# Reshaping a minibinder for a T5 Orf172 domain protein

The target is a bacterial protein described as a bacteriophage T5 Orf172 DNA-binding domain-containing protein, and the sequence used here may be just one domain of it. The site is a largely helical surface with adjoining loops, which an 83-residue minibinder meets with three helices.

Target sequence: MLFEIKGICQNCAENVNVLVHNGDPISQCPSCNEDPFEVERIAGVVYVVKNKNQVGVKIGQTAKTVEERIKQLSSTGVAGKFEVVAIFPSTNPKKDEKRAHEKLLNKKLEKEHFDLEPVEAALKVYRVFNKRIMPIFYDDDIKERFYLELEKAKIEMQLKLKGKKV

Starting binder sequence: MDLDEFQDLLDTLNEVVEDAGGKELAAQIRELFDQIVEAGKAGDEARLQELWETEYQRLFDESKVFVQEFVRAHGGDLEAADQ

The two are predicted to dock like this:
């Protein structure tokens, strides 16, 4: 399948149109002859989702699209529908999900559900991946809260390490 | 100290140290993280307490020295502070 992506070259900042075939760019930036975008193949995602009729969050993985997985989850007889909190692109989503579940055992409710506030859950999953994986957010308020809480924790630790009492 | 708080402290410490360029120290912090995950899986409360009282305190103290030296060295470098 062939697409055209319009944007700004990451190297020279010129406007570019890039043809993409089956997820692969087939052209370089005409101005600087560098890759105009970073493209990375993934095997799937680790997702954090919520359902307002359930306590906490669900943390899972899929090799499908998140949209396909959400549709499948919503068809399992659970009242209401699942909403995306965050998704984490992964080259090994099963392994990454296992690591996240292992870190969160003390918060586990049942199966793949965890007693965590959505932003808190996203932060814990992000930290399991040792900053290798930048989360994708569908909700701007969740995104803002995520980065605010992350920065707040960093500043507090920096103060402790400089010898300032909290 | 509960396991959740210990993990969060280690993750934040690792981030601050690594951002300051302390890659070797950050690797030790990640190793401690793996140890507390394993102890938590085993339900080994005594092991967790030992790791907190020994390895965490050592790594925190080393990180404190490293960060203070980083701040001192870069606090004297004022190219970004053109007034």
């Amino acid at each position: 399948m062939l697409f055209e992506i319009k944007g700004i070259c990451q190297n020279c900042a010129e406007n570019v149109n890039v043809l993409v075939h089956n997820g692969d760019p087939i052209s370089q930036c005409p101005s600087c002859n560098e890759d105009p975008f970073e493209v990375e193949r993934i095997a799937g995602v680790v997702y954090v989702v919520k359902n307002k009729n359930q306590v906490g969050v669900k943390i899972g993985q899929t090799a499908k699209t998140v949209e396909e997985r959400i549709k499948q989850l919503s068809s399992t007889g659970v009242a209401g529908k699942f909403e995306v909190v965050a998704i984490f692109p992964s080259t090994n989503p099963k392994k990454d999900e296992k690591r996240a579940h292992e870190k969160l055992l003390n918060k586990k409710l049942e199966k793949e559900h965890f007693d965590l506030e959505p932003v808190e859950a996203a932060l814990k999953v992000y930290r399991v991946f040792n900053k290798r994986i930048m989360p994708i957010f569908y909700d701007d308020d969740i995104k803002e809260r995520f980065y605010l809480e992350l920065e707040k924790a960093k500043i507090e630790m920096q103060l402790k390490l400089k010898g300032k009492k909290v | 100290m509960d396991l959740d708080e210990f993990q969060d402290l280690l993750d934040t410490l690792n981030e601050v140290v690594e951002d300051a360029g302390g890659k070797e120290l950050a690797a030790q912090i990640r190793e401690l993280f793996d140890q507390i995950v394993e102890a938590g899986k085993a339900g080994d409360e005594a092991r967790l307490q030992e790791l907190w009282e020994t390895e965490y305190q050592r790594l925190f103290d080393e990180s404190k020295v490293f960060v203070q030296e980083f701040v001192r060295a870069h606090g004297g470098d004022l190219e970004a502070a053109d007034q």

All structures and binding effects described here are computed, and none has been measured. Each trial mutates the running best, which at first is the starting binder, and is compared with it. Residues numbered up to 83 below belong to the binder, and those with higher numbers belong to the target.

## Trial 1: Glu18Arg and Lys64Ala

Is it true that Glu18Arg with Lys64Ala would leave binding unaffected?

Prediction: No, binding would rise sharply. On binder helix 3, Lys64 rests against target Leu161, while Ala64 touches both Leu161 and Lys164. Target Lys164 also gains packing from binder Phe60 and a salt bridge with Asp61, and Val65 reaches target Val166. Removing a long, positive side chain may let this lysine-bearing loop come closer.

On helix 1, Glu18 grazes target Asn130 and Lys131, whereas Arg18 has no steady partner, and Glu15 loses its contact with Lys131. Neither mutation is tested alone, so the gain belongs to the pair. Both are carried forward.

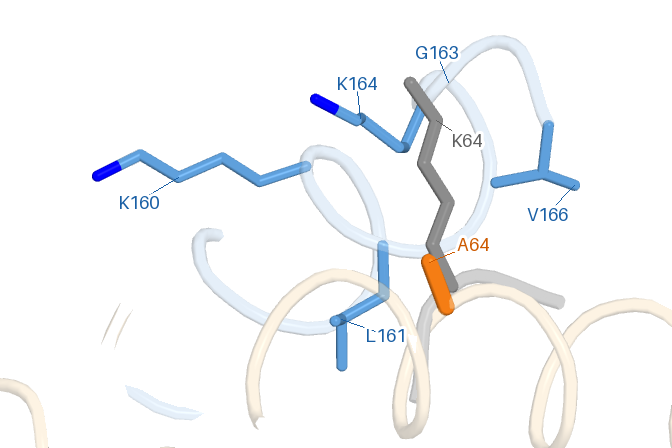
Lys64Ala is shown with the old side chain in gray, the new one in orange, and target residues including Leu161, Lys164 and Val166 in blue. Dashes in these pictures mark polar contacts in a single prediction; the text follows the consensus of the predictions, so the two can differ.

## Trial 2: Asp4Asn and Asp82Leu

What are Asp4Asn and Asp82Leu likely to do to binding?

Prediction: Likely diminish it. Asp4, early in helix 1, forms a salt bridge with target Lys124, and neutral Asn4 hydrogen-bonds to target Asn106 instead. In the binder's tail, Asp82 has no steady contact and Leu82 only brushes target Gln158. Giving up negative charge near a lysine-rich surface may be the cost, though either mutation could be responsible. The running best stays.

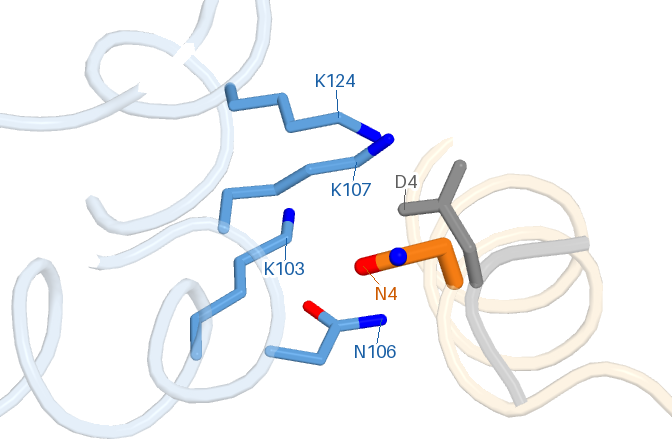
Asp4Asn is shown with target Lys103, Asn106, Lys107 and Lys124.

## Trial 3: Val16Trp

Should I expect Val16Trp to boost binding?

Prediction: No, expect a steep decline. Val16, on helix 1, nestles against target Lys154, Met157 and Gln158. With tryptophan there, the binder cannot be placed reliably on the target. The large indole ring probably does not fit a space that suits valine, and the mutation is dropped.

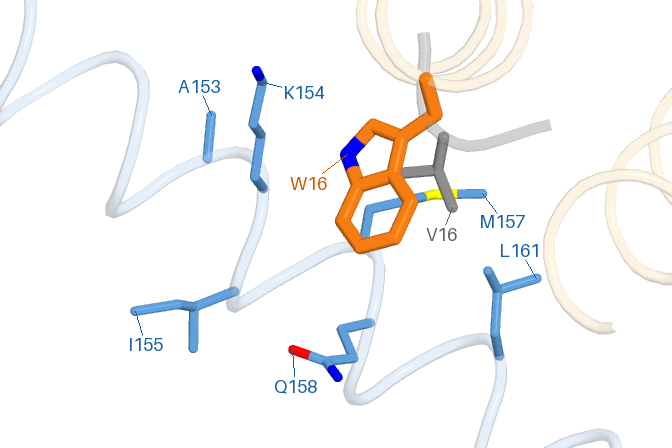
Val16Trp is shown with target residues including Lys154, Met157, Gln158 and Leu161.

## Trial 4: Asp19Gln

What does Asp19Gln do to binding?

Prediction: It weakens binding greatly. Asp19, on helix 1, forms salt bridges with target Arg132 and Lys154. Glutamine is longer and uncharged, so it cannot reproduce them. The variant's modelled position is too uncertain to show whether the lost charge or the new side chain is the problem. Asp19 is kept.

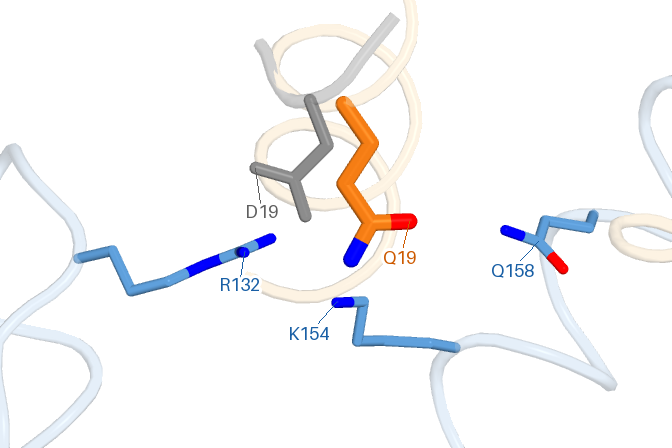
Asp19Gln is shown with target Arg132, Lys154 and Gln158, with the variant laid onto the earlier design's pose.

## Trial 5: Arg30Glu and Ala73Arg

Is it true that Arg30Glu with Ala73Arg would leave binding unaffected?

Prediction: No, binding would drop sharply. Arg30, on helix 2, lightly touches target Asn130, and Ala73, on helix 3, has no lasting target contact. The variant yields no dependable complex, and such sparse original contacts do not explain so large a loss. Neither mutation is kept.

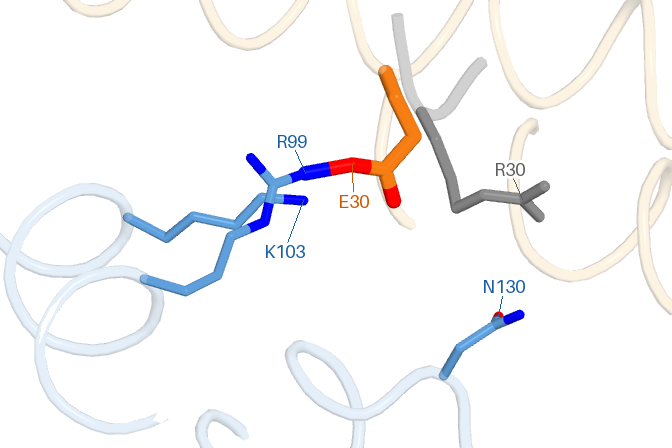
Arg30Glu is shown with target Arg99, Lys103 and Asn130.

## Trial 6: Thr12Met and Arg30Leu

What are Thr12Met and Arg30Leu likely to do to binding?

Prediction: Likely reduce it. Thr12, on helix 1, lies against target Ala153 and Met157, and the longer Met12 also reaches target Arg127. Leu30 skims target Asn130 much as Arg30 does. Crowding at position 12 or the loss of a polar group at 30 could matter, but the contacts reveal no clear cause. The running best is unchanged.

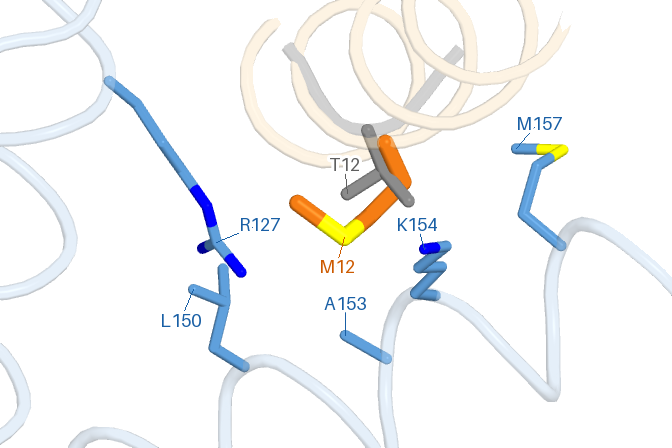
Thr12Met is shown with target residues including Arg127, Ala153 and Met157.

## Trial 7: Leu9Glu

Should I expect Leu9Glu to boost binding?

Prediction: No, expect essentially no change. Leu9, on helix 1, only grazes target Met157. Glu9 forms a salt bridge with target Lys160, and binder Asp4 gains one with target Lys107. Charged groups shed water when they pair, a cost that may cancel the benefit here. The running best keeps Leu9.

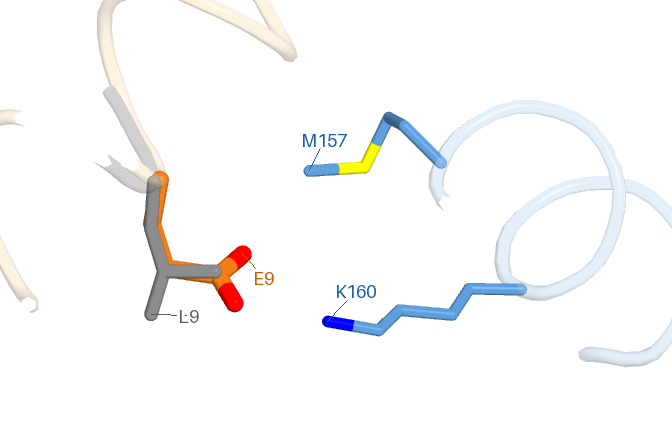
Leu9Glu is shown with target Met157 and Lys160.

## Trial 8: Glu15His and Lys41Phe

What do Glu15His and Lys41Phe do to binding?

Prediction: They weaken it greatly. Glu15, on helix 1, lightly touches target Tyr126, Leu150 and Lys154, and His15 retains only the touch on Tyr126. On helix 2, Lys41 and Phe41 alike just reach target Glu102. Binder Asp8 loses its salt bridge with target Lys124, although Asp4 gains one with target Lys103.

Each mutation removes a charge near an opposite charge on the target, so poorer electrostatic matching is a plausible cause. Their effects cannot be separated, and both are dropped.

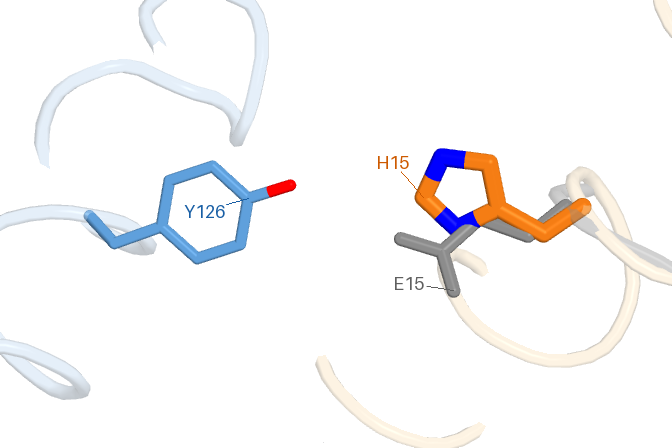
Glu15His is shown with target Tyr126, with the old binder laid onto the new pose.

## Trial 9: Gln7Leu

Is it true that Gln7Leu would leave binding unaffected?

Prediction: No, binding would fall steeply. Gln7, on helix 1, leans against target Lys103, while the leucine variant has no trustworthy bound arrangement. Leucine is similar in size but lacks the amide, which suggests that this charged neighborhood favors a side chain able to form hydrogen bonds. Gln7 stays.

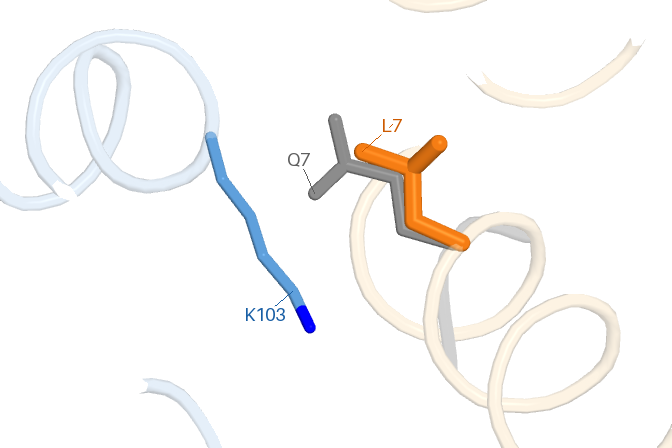
Gln7Leu is shown with target Lys103, with the variant laid onto the earlier design's pose.

## Trial 10: Phe33Asp

What's Phe33Asp likely to do to binding?

Prediction: Likely enhance it. In the running best, Phe33 on helix 2 makes no steady target contact. Asp33 forms salt bridges with target Arg99 and Lys103, so a short acid appears to suit this basic patch better than an aromatic ring.

Helix 1 adjusts too. Gln7 gains a hydrogen bond to the backbone of target Lys103, Asn14 gains one to target Asn130, and Asp4 switches its salt bridge from target Lys124 to Lys107. Phe33Asp joins Glu18Arg and Lys64Ala in the running best.

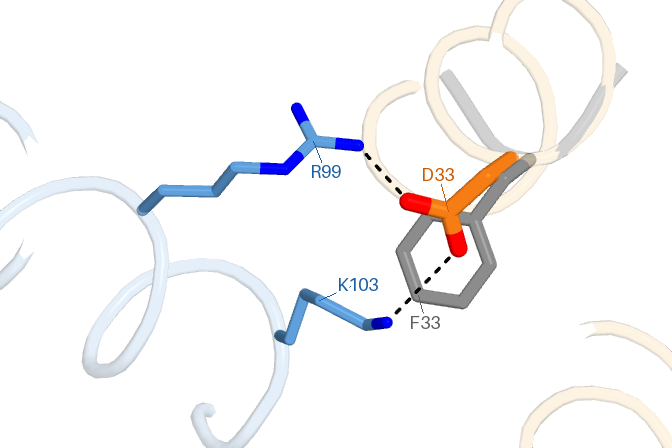
Phe33Asp is shown with target Arg99 and Lys103.

## Trial 11: Val16Ser and Arg18Ser

Should I expect Val16Ser with Arg18Ser to boost binding?

Prediction: No, expect a decline. Val16 fits against target Lys154, Met157, Gln158 and Leu161, which the smaller, polar Ser16 only brushes. Arg18 now hydrogen-bonds to target Asn130 and lies along Asn130 and Lys131, whereas Ser18 has no steady partner. Hydrogen bonds from binder Asn14 to Asn130 and from Arg30 to the backbone of target Val128 also disappear. Looser packing and lost polar contacts may both contribute, and the pair is discarded.

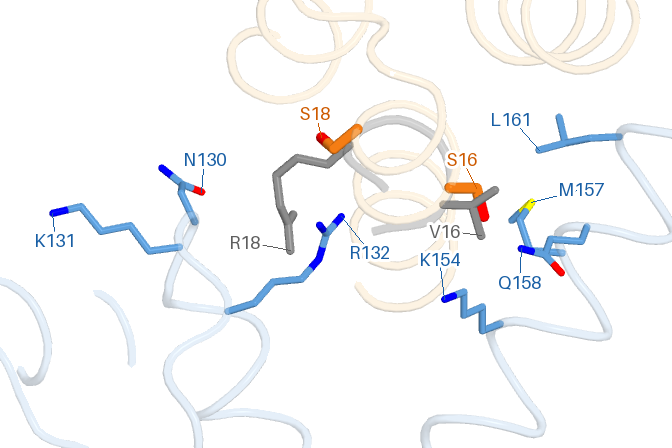
Val16Ser and Arg18Ser are shown with target residues including Asn130, Lys131, Met157 and Leu161.

## Trial 12: Asp34Tyr and Ser63Tyr

What do Asp34Tyr and Ser63Tyr do to binding?

Prediction: They weaken it severely. On helix 2, Asp34 forms a salt bridge with target Arg99, while Tyr34 merely rests against it. On helix 3, Ser63 grazes target Leu161, and Tyr63 presses on both Met157 and Leu161. Binder Asp4 trades target Asn106 and Lys107 for Lys124, and Glu15 loses a salt bridge with target Arg127. The lost charge, or a shift caused by the bulky rings, may outweigh the added packing. Neither mutation is carried forward.

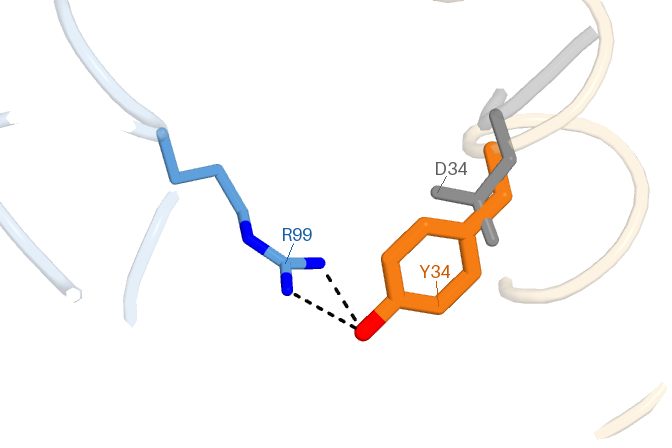
Asp34Tyr is shown with target Arg99.

## Trial 13: Asp19Pro

Is it true that Asp19Pro would leave binding unaffected?

Prediction: Yes, essentially unaffected. Pro19 gives up the salt bridges of Asp19 with target Arg132 and Lys154 and makes no steady contact. Arg30 loses its hydrogen bond to the backbone of target Val128, but binder Asp82 pairs with Lys154, perhaps compensating.

An acid at position 19 therefore seems dispensable here. The contacts do not establish why glutamine, tried on an earlier running best, fares so much worse. Asp19 is retained.

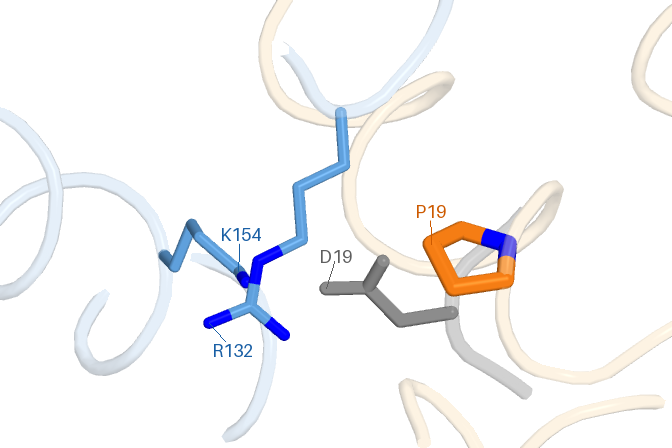
Asp19Pro is shown with target Arg132 and Lys154.

## Trial 14: Asp11Asn and Ala64Glu

What are Asp11Asn and Ala64Glu likely to do to binding?

Prediction: Likely diminish it. On helix 1, Asn11 still lies against target Arg127, but replaces the salt bridge from Asp11 to target Lys103 with a hydrogen bond. Glu64 keeps alanine's contact with target Leu161 yet loses Lys164, despite their opposite charges. Binder Glu15, Val37 and Phe60 also lose contact with target Arg127, Glu102 and Met157, respectively. Position 11 may need its charge, position 64 may need to be small, or both. The running best stands.

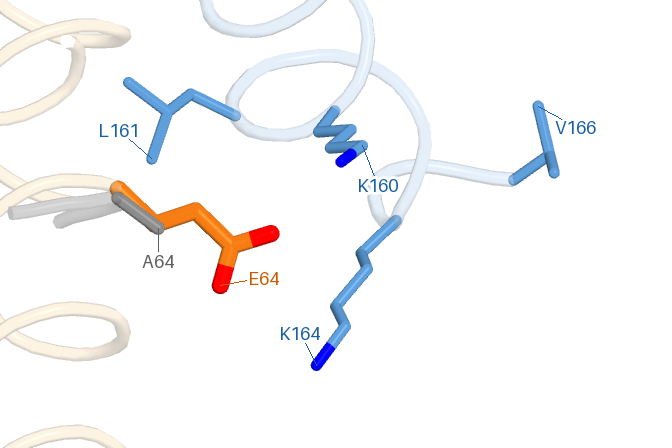
Ala64Glu is shown with target Lys160, Leu161, Lys164 and Val166.

## Trial 15: Leu3Met

Should I expect Leu3Met to boost binding?

Prediction: No, expect it to stay about the same. Leu3, at the start of helix 1, touches target Asn106, while the more flexible Met3 finds no lasting partner. This peripheral contact probably contributes little. Leu3 remains.

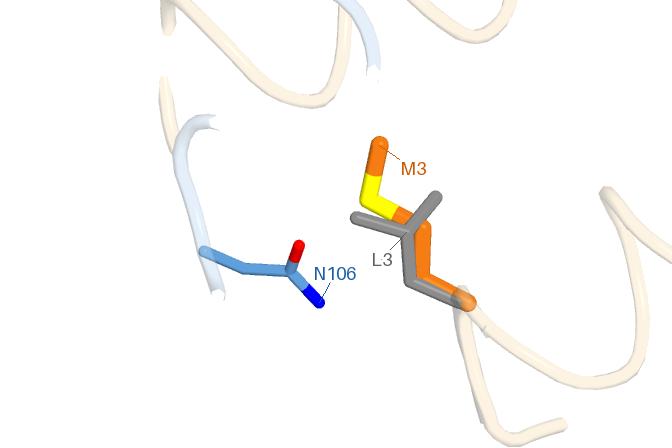
Leu3Met is shown with target Asn106.

## Trial 16: Leu13Phe and Asp34Tyr

What do Leu13Phe and Asp34Tyr do to binding?

Prediction: They weaken it greatly. On helix 1, Phe13 meets target Met157 and Leu161 as Leu13 does, but neighboring Val16 loses Leu161, possibly through crowding. Tyr34 gives up the salt bridge to target Arg99 and has no steady contact. Binder Asn14 loses its hydrogen bond to target Asn130, and Glu15 switches from target Arg127 to Lys154.

Asp34Tyr also accompanies the large predicted loss in trial 12, which makes it a suspect, but it is never tested alone. Both mutations are dropped.

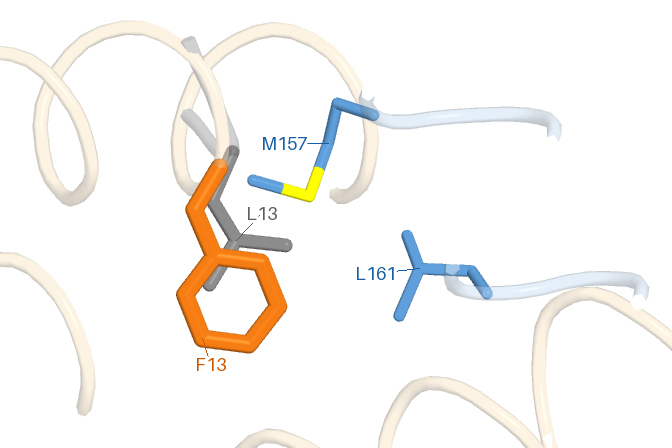
Leu13Phe is shown with target Met157 and Leu161.

## Which design comes out best?

The design from trial 10, carrying Glu18Arg, Phe33Asp and Lys64Ala, is the overall best. It is predicted to bind far better than the starting binder, and its interface is modelled with confidence.

Final binder sequence: MDLDEFQDLLDTLNEVVRDAGGKELAAQIRELDDQIVEAGKAGDEARLQELWETEYQRLFDESAVFVQEFVRAHGGDLEAADQ

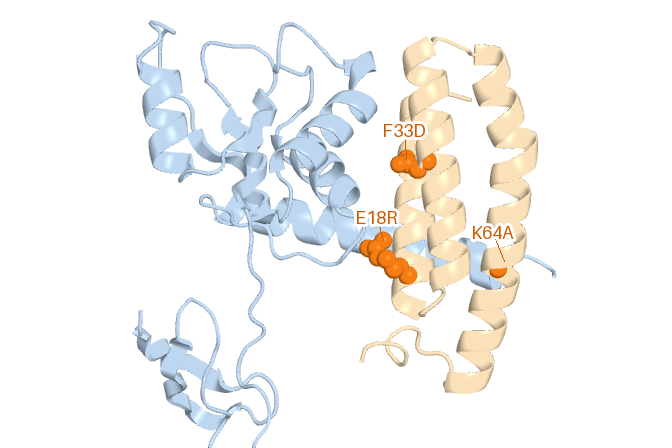
The whole final complex is shown with the target in pale blue, the binder in pale orange, and the side chains that differ from the start as orange spheres.

## What does this target want from a binder?

The predictions favor a closely fitted nonpolar patch over target Met157 and Leu161, supplied mainly by binder Thr12, Leu13, Val16, Phe60, Ala64 and Val67. Position 16 appears to need a compact hydrophobic side chain. A small residue at 64 seems to leave room for target Lys164 to meet Phe60 and Asp61.

Around that patch, they favor acids facing the target's basic residues. The clearest case is Asp33 beside target Arg99 and Lys103, and paired mutations give less direct support to Asp4, Asp11, Glu15 and Asp34. They also favor polar Gln7 beside target Lys103, while Asn14, Arg18 and Arg30 supply hydrogen bonds at or near target Asn130.

The predictions argue against tryptophan at 16, leucine at 7 and glutamine at 19, and more tentatively against enlarging residues 12, 13 or 63 or removing the supported acids. They do not reward every salt bridge, since adding one at position 9 or losing those at 19 to proline changes little. Overall, they favor keeping the nonpolar patch snug and placing an acid where an otherwise idle side chain faces target Arg99 and Lys103.